# Side-chain swaps in a minibinder against an acyl carrier protein

The binder covered a mostly helical surface of an acyl carrier protein from *Streptomyces tsukubensis*, where an acidic loop and helix end lie beside a patch of methionine, alanine, valine and leucine side chains.

Target sequence: MDAPTLSGRAALTDGPAPAVVVHSRAELSRTVRTAVSDVLGTEMDDISETTDLQSDFDIDSLELMDVGARLENVLRVKIQVSDLLEARTVGDAVDLLEKRLGRTA

Starting minibinder, 93 residues: ESEEELKRIFENWEFSEEELTTILRNFIRKYKRKAGRKFPFPPSGPGDFDNLEDLLKAAKEAIEAFADEISSDRLPILRHLIKKLEEIIERRR

Structure prediction before any mutation:
Amino acid sequence: MDAPTLSGRAALTDGPAPAVVVHSRAELSRTVRTAVSDVLGTEMDDISETTDLQSDFDIDSLELMDVGARLENVLRVKIQVSDLLEARTVGDAVDLLEKRLGRTA
Amino acid sequence: ESEEELKRIFENWEFSEEELTTILRNFIRKYKRKAGRKFPFPPSGPGDFDNLEDLLKAAKEAIEAFADEISSDRLPILRHLIKKLEEIIERRR
Repeated sequence: MDAPTLSGRAALTDGPAPAVVVHSRAELSRTVRTAVSDVLGTEMDDISETTDLQSDFDIDSLELMDVGARLENVLRVKIQVSDLLEARTVGDAVDLLEKRLGRTA
Repeated sequence: ESEEELKRIFENWEFSEEELTTILRNFIRKYKRKAGRKFPFPPSGPGDFDNLEDLLKAAKEAIEAFADEISSDRLPILRHLIKKLEEIIERRR
């Protein structure tokens, strides 16, 4: 009974979002874990958000700066050195990134 | 090259005096732990790192002592931090 030939911009499955890049938490978590894996040589499967970078992997401040620089490069986000020094777990790092990226979005 | 991109990022980072000292002391402590008791920190005396000049000297000595153990990815970071600490010291003179 009704077959509206519709008008309008149906299928609004436009392409990707505007130029502003917004990352999901899952995507940010994967990005952080990838950077840690690259710097320390650990497997991604051994890294979770509860991973304590110092206690579990003996990360030092130089390795942490390397991780931070990789994250800034990949995500195009400005990272505060003080935030890096205070992050203890991978989840802490993801939380900080969400705060920076969410406030920009 | 990714190493060059990371170097440019480090060069644009700003470090407070407190952040520089925290980072450099952590570096010295980790390499002292790796070397066992051969590295003189903290045995250089309780005042060796009370001022920035003593910290700078200790960091340079640690780099020389552990040059072969510091990865090429990390040396640019250390050189940049040492340069920043030198700039702070020079500004105070």

All structures and binding effects described here came from computational prediction, not laboratory measurement. In each round, swaps were made in the best binder so far, called the incumbent.

## 1. I9T

The helix 1 swap I9T was classed as reducing predicted affinity. Ile9 had rested against target Ala69, Glu72 and Asn73. Threonine kept Ala69 and hydrogen-bonded to Asn73, but that bond probably could not replace the lost packing. Some helix 2 contacts also disappeared.

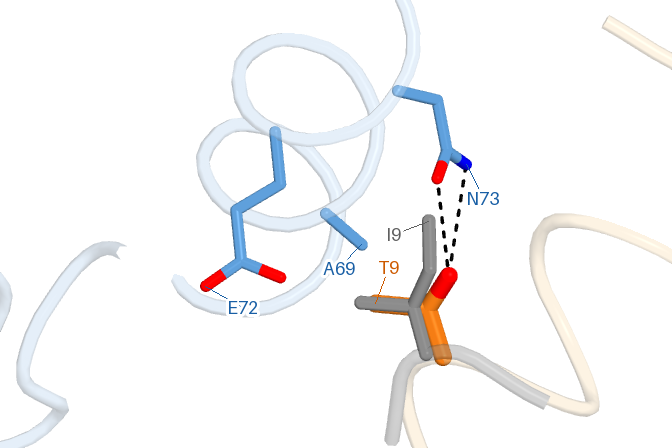
I9T beside target Ala69, Glu72 and Asn73, with the old side chain gray, the new one orange and target residues blue. Only one of the repeated predictions is pictured each time, with dashes for its possible hydrogen bonds; the text follows the consensus of the predictions, so the two can differ.

## 2. E19L/R33T

For the binder carrying E19L/R33T, predicted association was strongly disfavored relative to the incumbent. In helix 2, Glu19 had lain against target Val81, Ser82 and Leu85, bonding to the Ser82 backbone, while Arg33 paired with target Asp58. The variant could not be placed reliably, leaving the cause unresolved.

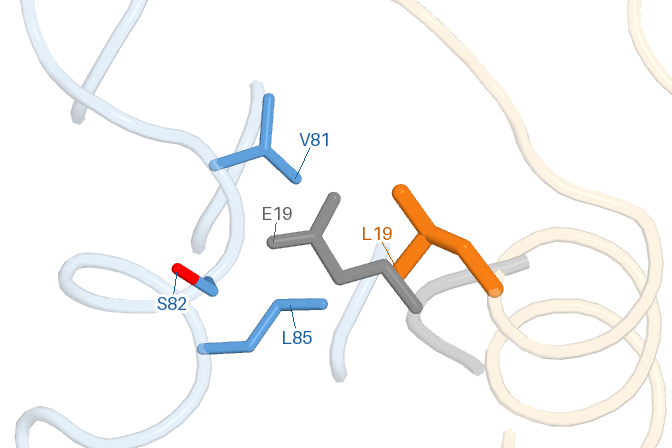
E19L with target Val81, Ser82 and Leu85.

## 3. E1M/F10L

In a word, the prediction for E1M/F10L was better, and both swaps were kept. Unlike glutamate, methionine at the binder's N-terminus settled against target Ala69, Arg70 and Asn73, while binder Leu6 left that area. In helix 1, Leu10 gave up phenylalanine's contacts with target Met65, Asp66 and Ala69. This round could not apportion the credit.

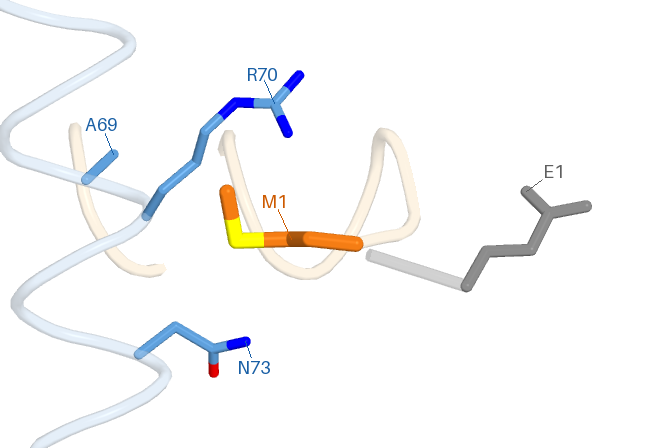
E1M near target Ala69, Arg70 and Asn73, with the old binder laid onto the new pose.

## 4. R74Q

The takeaway for R74Q was that predicted binding held steady, so the incumbent stayed. In helix 4, Arg74 had formed a salt bridge with target Asp66 and a hydrogen bond to the Val39 backbone. Glutamine lost both but hydrogen-bonded to Asp66 and still lay against target Leu62 and Glu63, suggesting that the charge was dispensable.

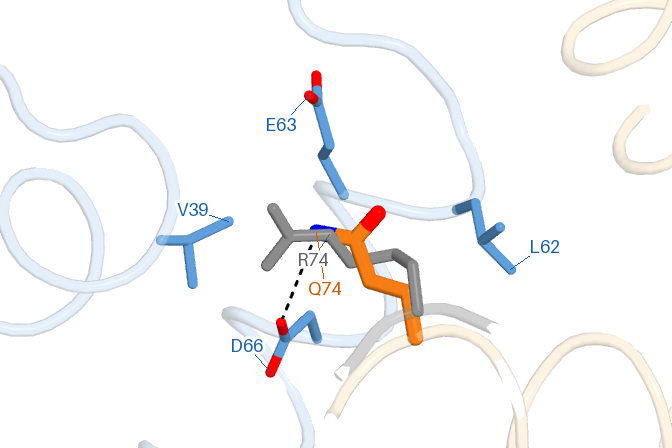
R74Q with target Val39, Leu62, Glu63 and Asp66.

## 5. W13L/F27S

W13L/F27S was classed as sharply reducing predicted affinity. Trp13, in the loop after helix 1, had covered target Met65, Gly68, Ala69 and Val81 and hydrogen-bonded to Glu72. Leucine only grazed this patch, and Ser27 in helix 2 lost phenylalanine's hold on target Leu62. Either missing ring could have been responsible.

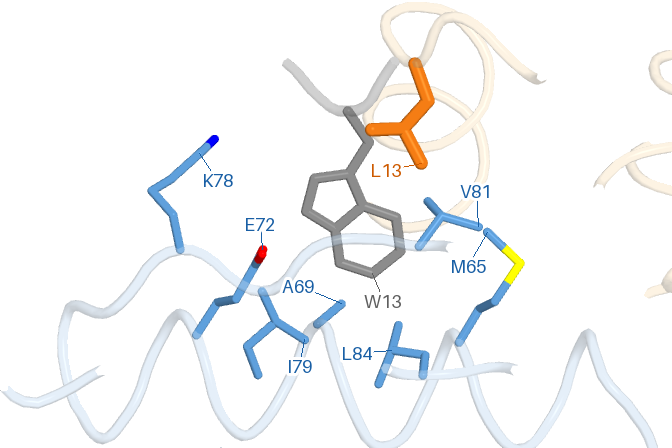
W13L amid target Met65, Ala69, Glu72 and Val81.

## 6. N12S/K34R

With N12S/K34R, modelled association was favored over the incumbent, which it replaced. In helix 2, Lys34 had paired only with target Asp58, whereas arginine's broad guanidinium group reached Asp58, Asp60 and Glu63. Binder Lys30 shifted its pairing to Asp58, and Ser12 in helix 1 lost a backbone bond to target Lys78. The wider charge network may have helped, though neither swap was tested alone.

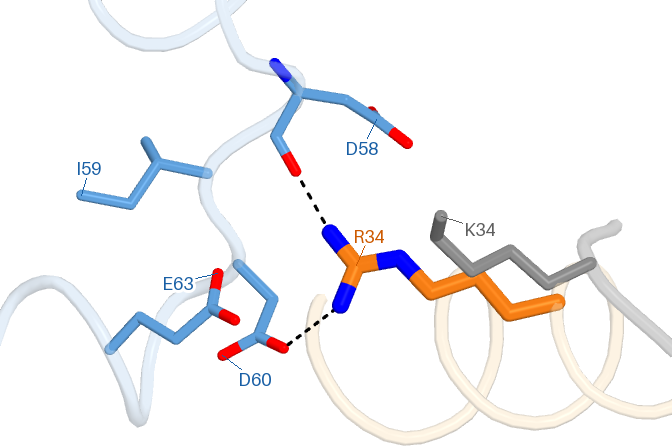
K34R with target Asp58, Ile59, Asp60 and Glu63.

## 7. E19R

Put briefly, E19R was predicted to be much worse. Arginine found a salt bridge with target Glu86 but left Val81 and Ser82, while binder Trp13 and Ile23 lost contact with target Leu84 and Leu85, respectively. The new ion pair apparently did not repay the disturbed packing.

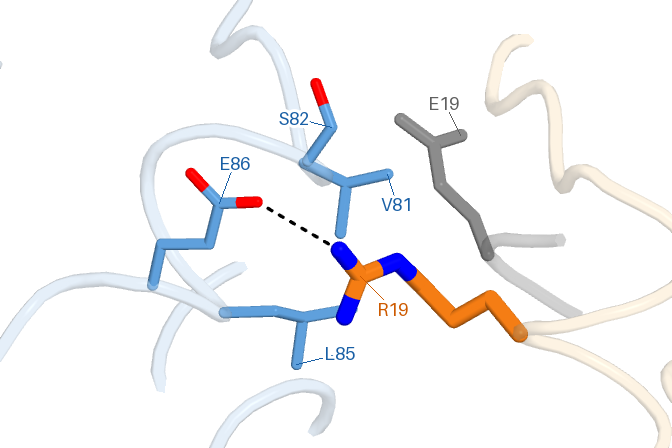
E19R with target Val81, Ser82, Leu85 and Glu86.

## 8. E5Y/I9M/N26R

The upshot of E5Y/I9M/N26R was that computed binding deteriorated greatly. In helix 1, Tyr5 gained a hydrogen bond to target Asn73, which Met9 no longer touched. In helix 2, Asn26 had bonded to both backbone and side chain of target Ser61, which the longer arginine merely brushed. That loss was a plausible cause, although the three swaps were not separated.

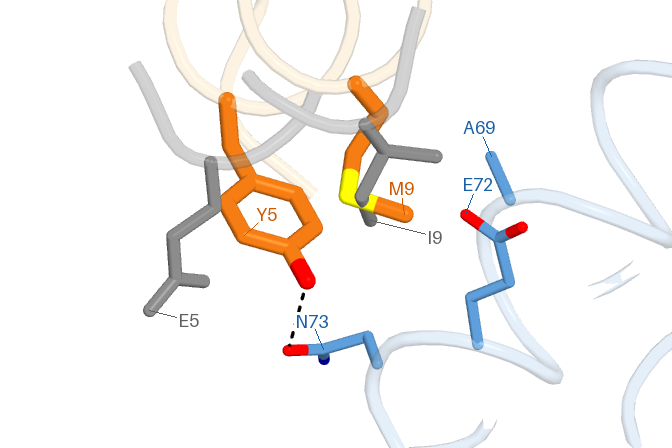
I9M and E5Y beside target Ala69, Glu72 and Asn73.

## 9. I23L

I23L was classed as enhancing predicted affinity and was carried forward. Both isomers, in helix 2, lay against target Ser61, Met65 and Leu85 and made a backbone hydrogen bond to Ser61. These contacts did not explain the gain, though leucine's shape may have fitted better. Elsewhere, binder Trp13 reached target Ile79.

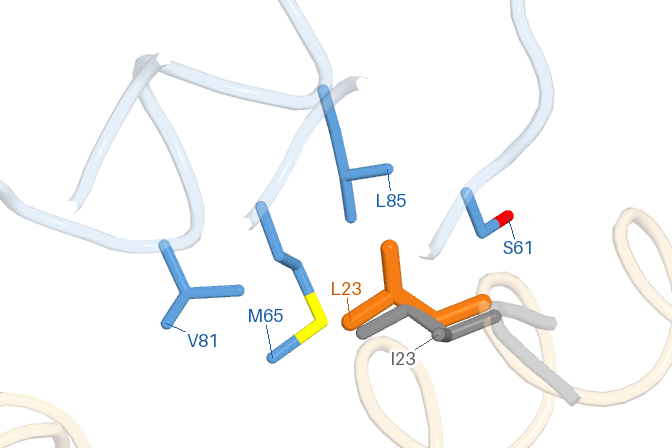
I23L with target Ser61, Met65, Val81 and Leu85.

## 10. E19Q

For the binder carrying E19Q, predicted association was on par with the incumbent, which remained in place. Glutamine lost target Ser82, including the backbone hydrogen bond, but stayed against Val81 and Leu85. That packing seemed to matter more than the negative charge.

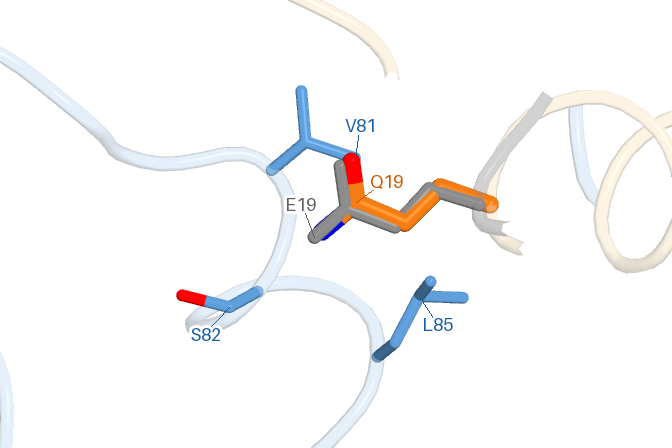
E19Q with target Val81, Ser82 and Leu85.

## 11. M1K/F27H

In short, M1K/F27H was computed to be far worse. Lys1 abandoned methionine's site on target Ala69, Arg70 and Asn73, perhaps repelled by the arginine. The smaller, more polar His27 kept target Leu62 but lost Asp60. Both swaps removed nonpolar surface, and either could have been costly.

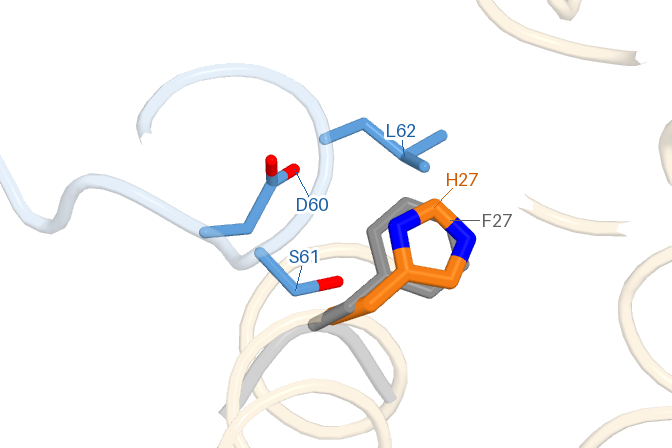
F27H near target Asp60, Ser61 and Leu62, with the old binder laid onto the new pose.

## 12. L10F

The takeaway for the reversion L10F was that predicted binding deteriorated. Leucine had only skimmed target Met65, whereas phenylalanine rested on Met65 and Ala69. The contacts therefore did not explain the decline; the ring may have fitted less comfortably among its neighbours.

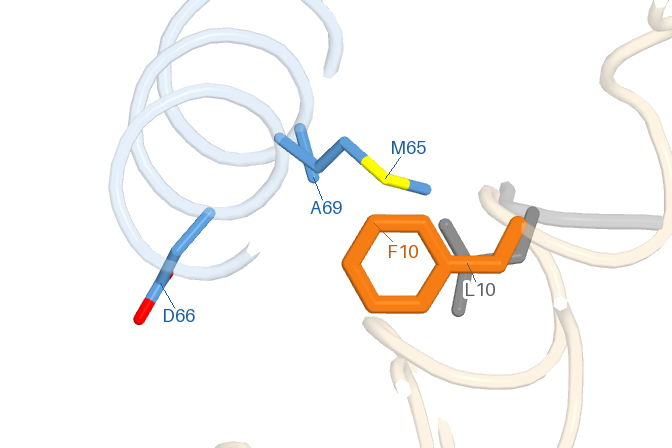
L10F with target Met65, Asp66 and Ala69.

## 13. L23H/L81W

L23H/L81W was classed as greatly reducing predicted affinity. Binder Leu23 in helix 2 and Leu81 in helix 4 had both touched target Met65. A polar ring and a bulky one might each disrupt such packing, but no dependable arrangement of the complex emerged to support either explanation.

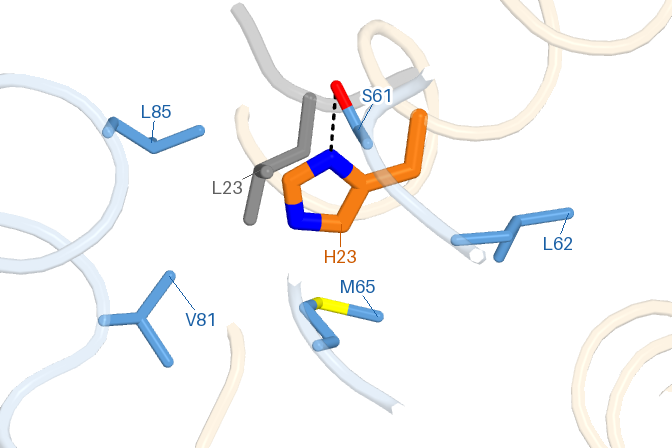
L23H with target Ser61, Leu62, Met65, Val81 and Leu85.

## 14. E19Q/Y31R/R74Q

With E19Q/Y31R/R74Q, predicted association was favored over the incumbent, and all three swaps were adopted. Tyr31 in helix 2 had made no lasting contact, but arginine formed a salt bridge with target Asp60. Gln19 again kept target Val81 and Leu85, and Gln74 hydrogen-bonded to target Asp66. Each glutamine had been neutral alone, which pointed to Arg31, although a combined effect remained possible.

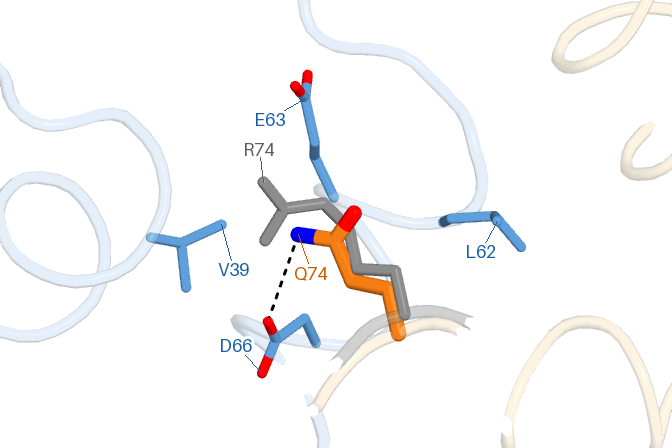
R74Q beside target Val39, Leu62, Glu63 and Asp66.

## 15. M1E/I77W

In a word, the prediction for M1E/I77W was worse. Glu1 let go of target Ala69, Arg70 and Asn73, and binder Leu6 returned to the first two. In helix 4, Trp77 kept target Met65 and Asp66 but, despite its size, lost Leu62. Lost packing at either site could account for the decline.

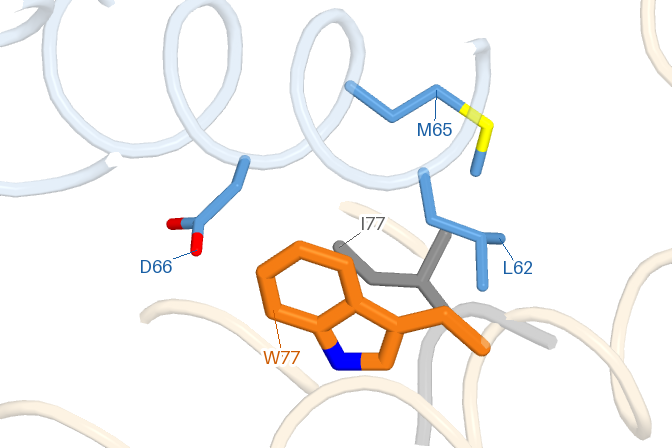
I77W with target Leu62, Met65 and Asp66.

## 16. L10Q/L23M/R33Q

The upshot of L10Q/L23M/R33Q was that modelled binding weakened. Met23 preserved leucine's contacts, Gln10 made none consistently, and Gln33 lost the salt bridge to target Asp58. The missing charge was the most visible change, but its effect was not isolated.

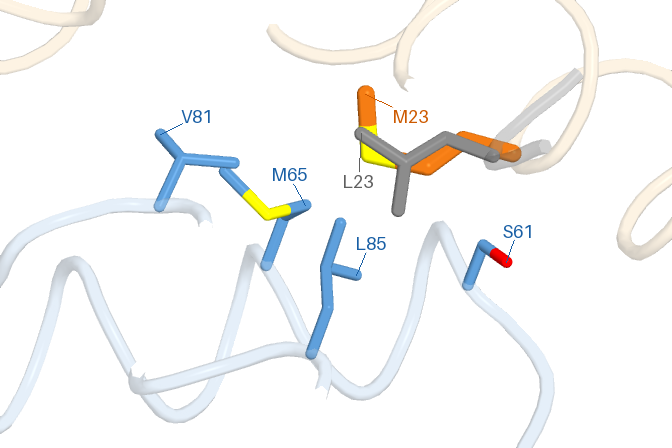
L23M with target Ser61, Met65, Val81 and Leu85.

## The resulting design and the target's preferences

The best design came from round 14 and carried E1M/F10L/N12S/E19Q/I23L/Y31R/K34R/R74Q. It was predicted to bind far better than the starting design, through a confidently modelled interface.

Final sequence: MSEEELKRILESWEFSEEQLTTLLRNFIRKRKRRAGRKFPFPPSGPGDFDNLEDLLKAAKEAIEAFADEISSDQLPILRHLIKKLEEIIERRR

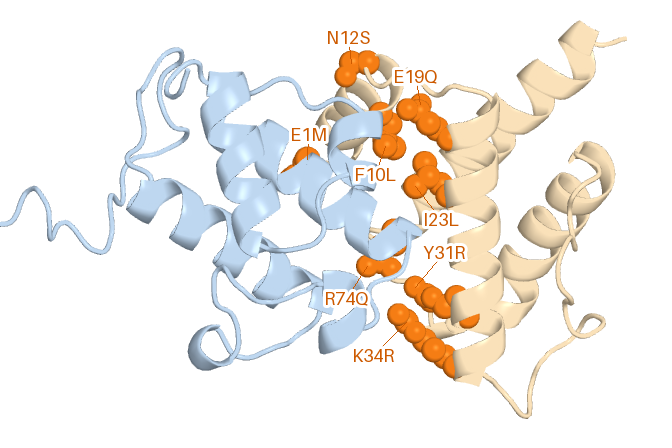
The final complex, with the target pale blue, the binder pale orange and side chains that differ from the start as orange spheres.

Opposite target Asp58, Asp60 and Glu63, the predictions favored a basic helix 2 bearing Lys30, Arg31, Arg33 and Arg34, with the short amide of Asn26 bonding to target Ser61 nearby. Over target Leu62, Met65, Ala69, Val81 and Leu85, they favored binders with aromatic Trp13 and Phe27 and aliphatic Met1, Ile9, Leu23, Ile77 and Leu81. Binder positions 19 and 74 accepted glutamine, which preserved most of their packing.

Among single swaps, the predictions argued against threonine at binder position 9, phenylalanine at 10 and arginine at 19. Less certainly, because the swaps came in groups, they argued against shrinking the aromatic residues, placing a charge at 1 or 26, histidine at 23, removing the charge at 33, and tryptophan at 77 or 81.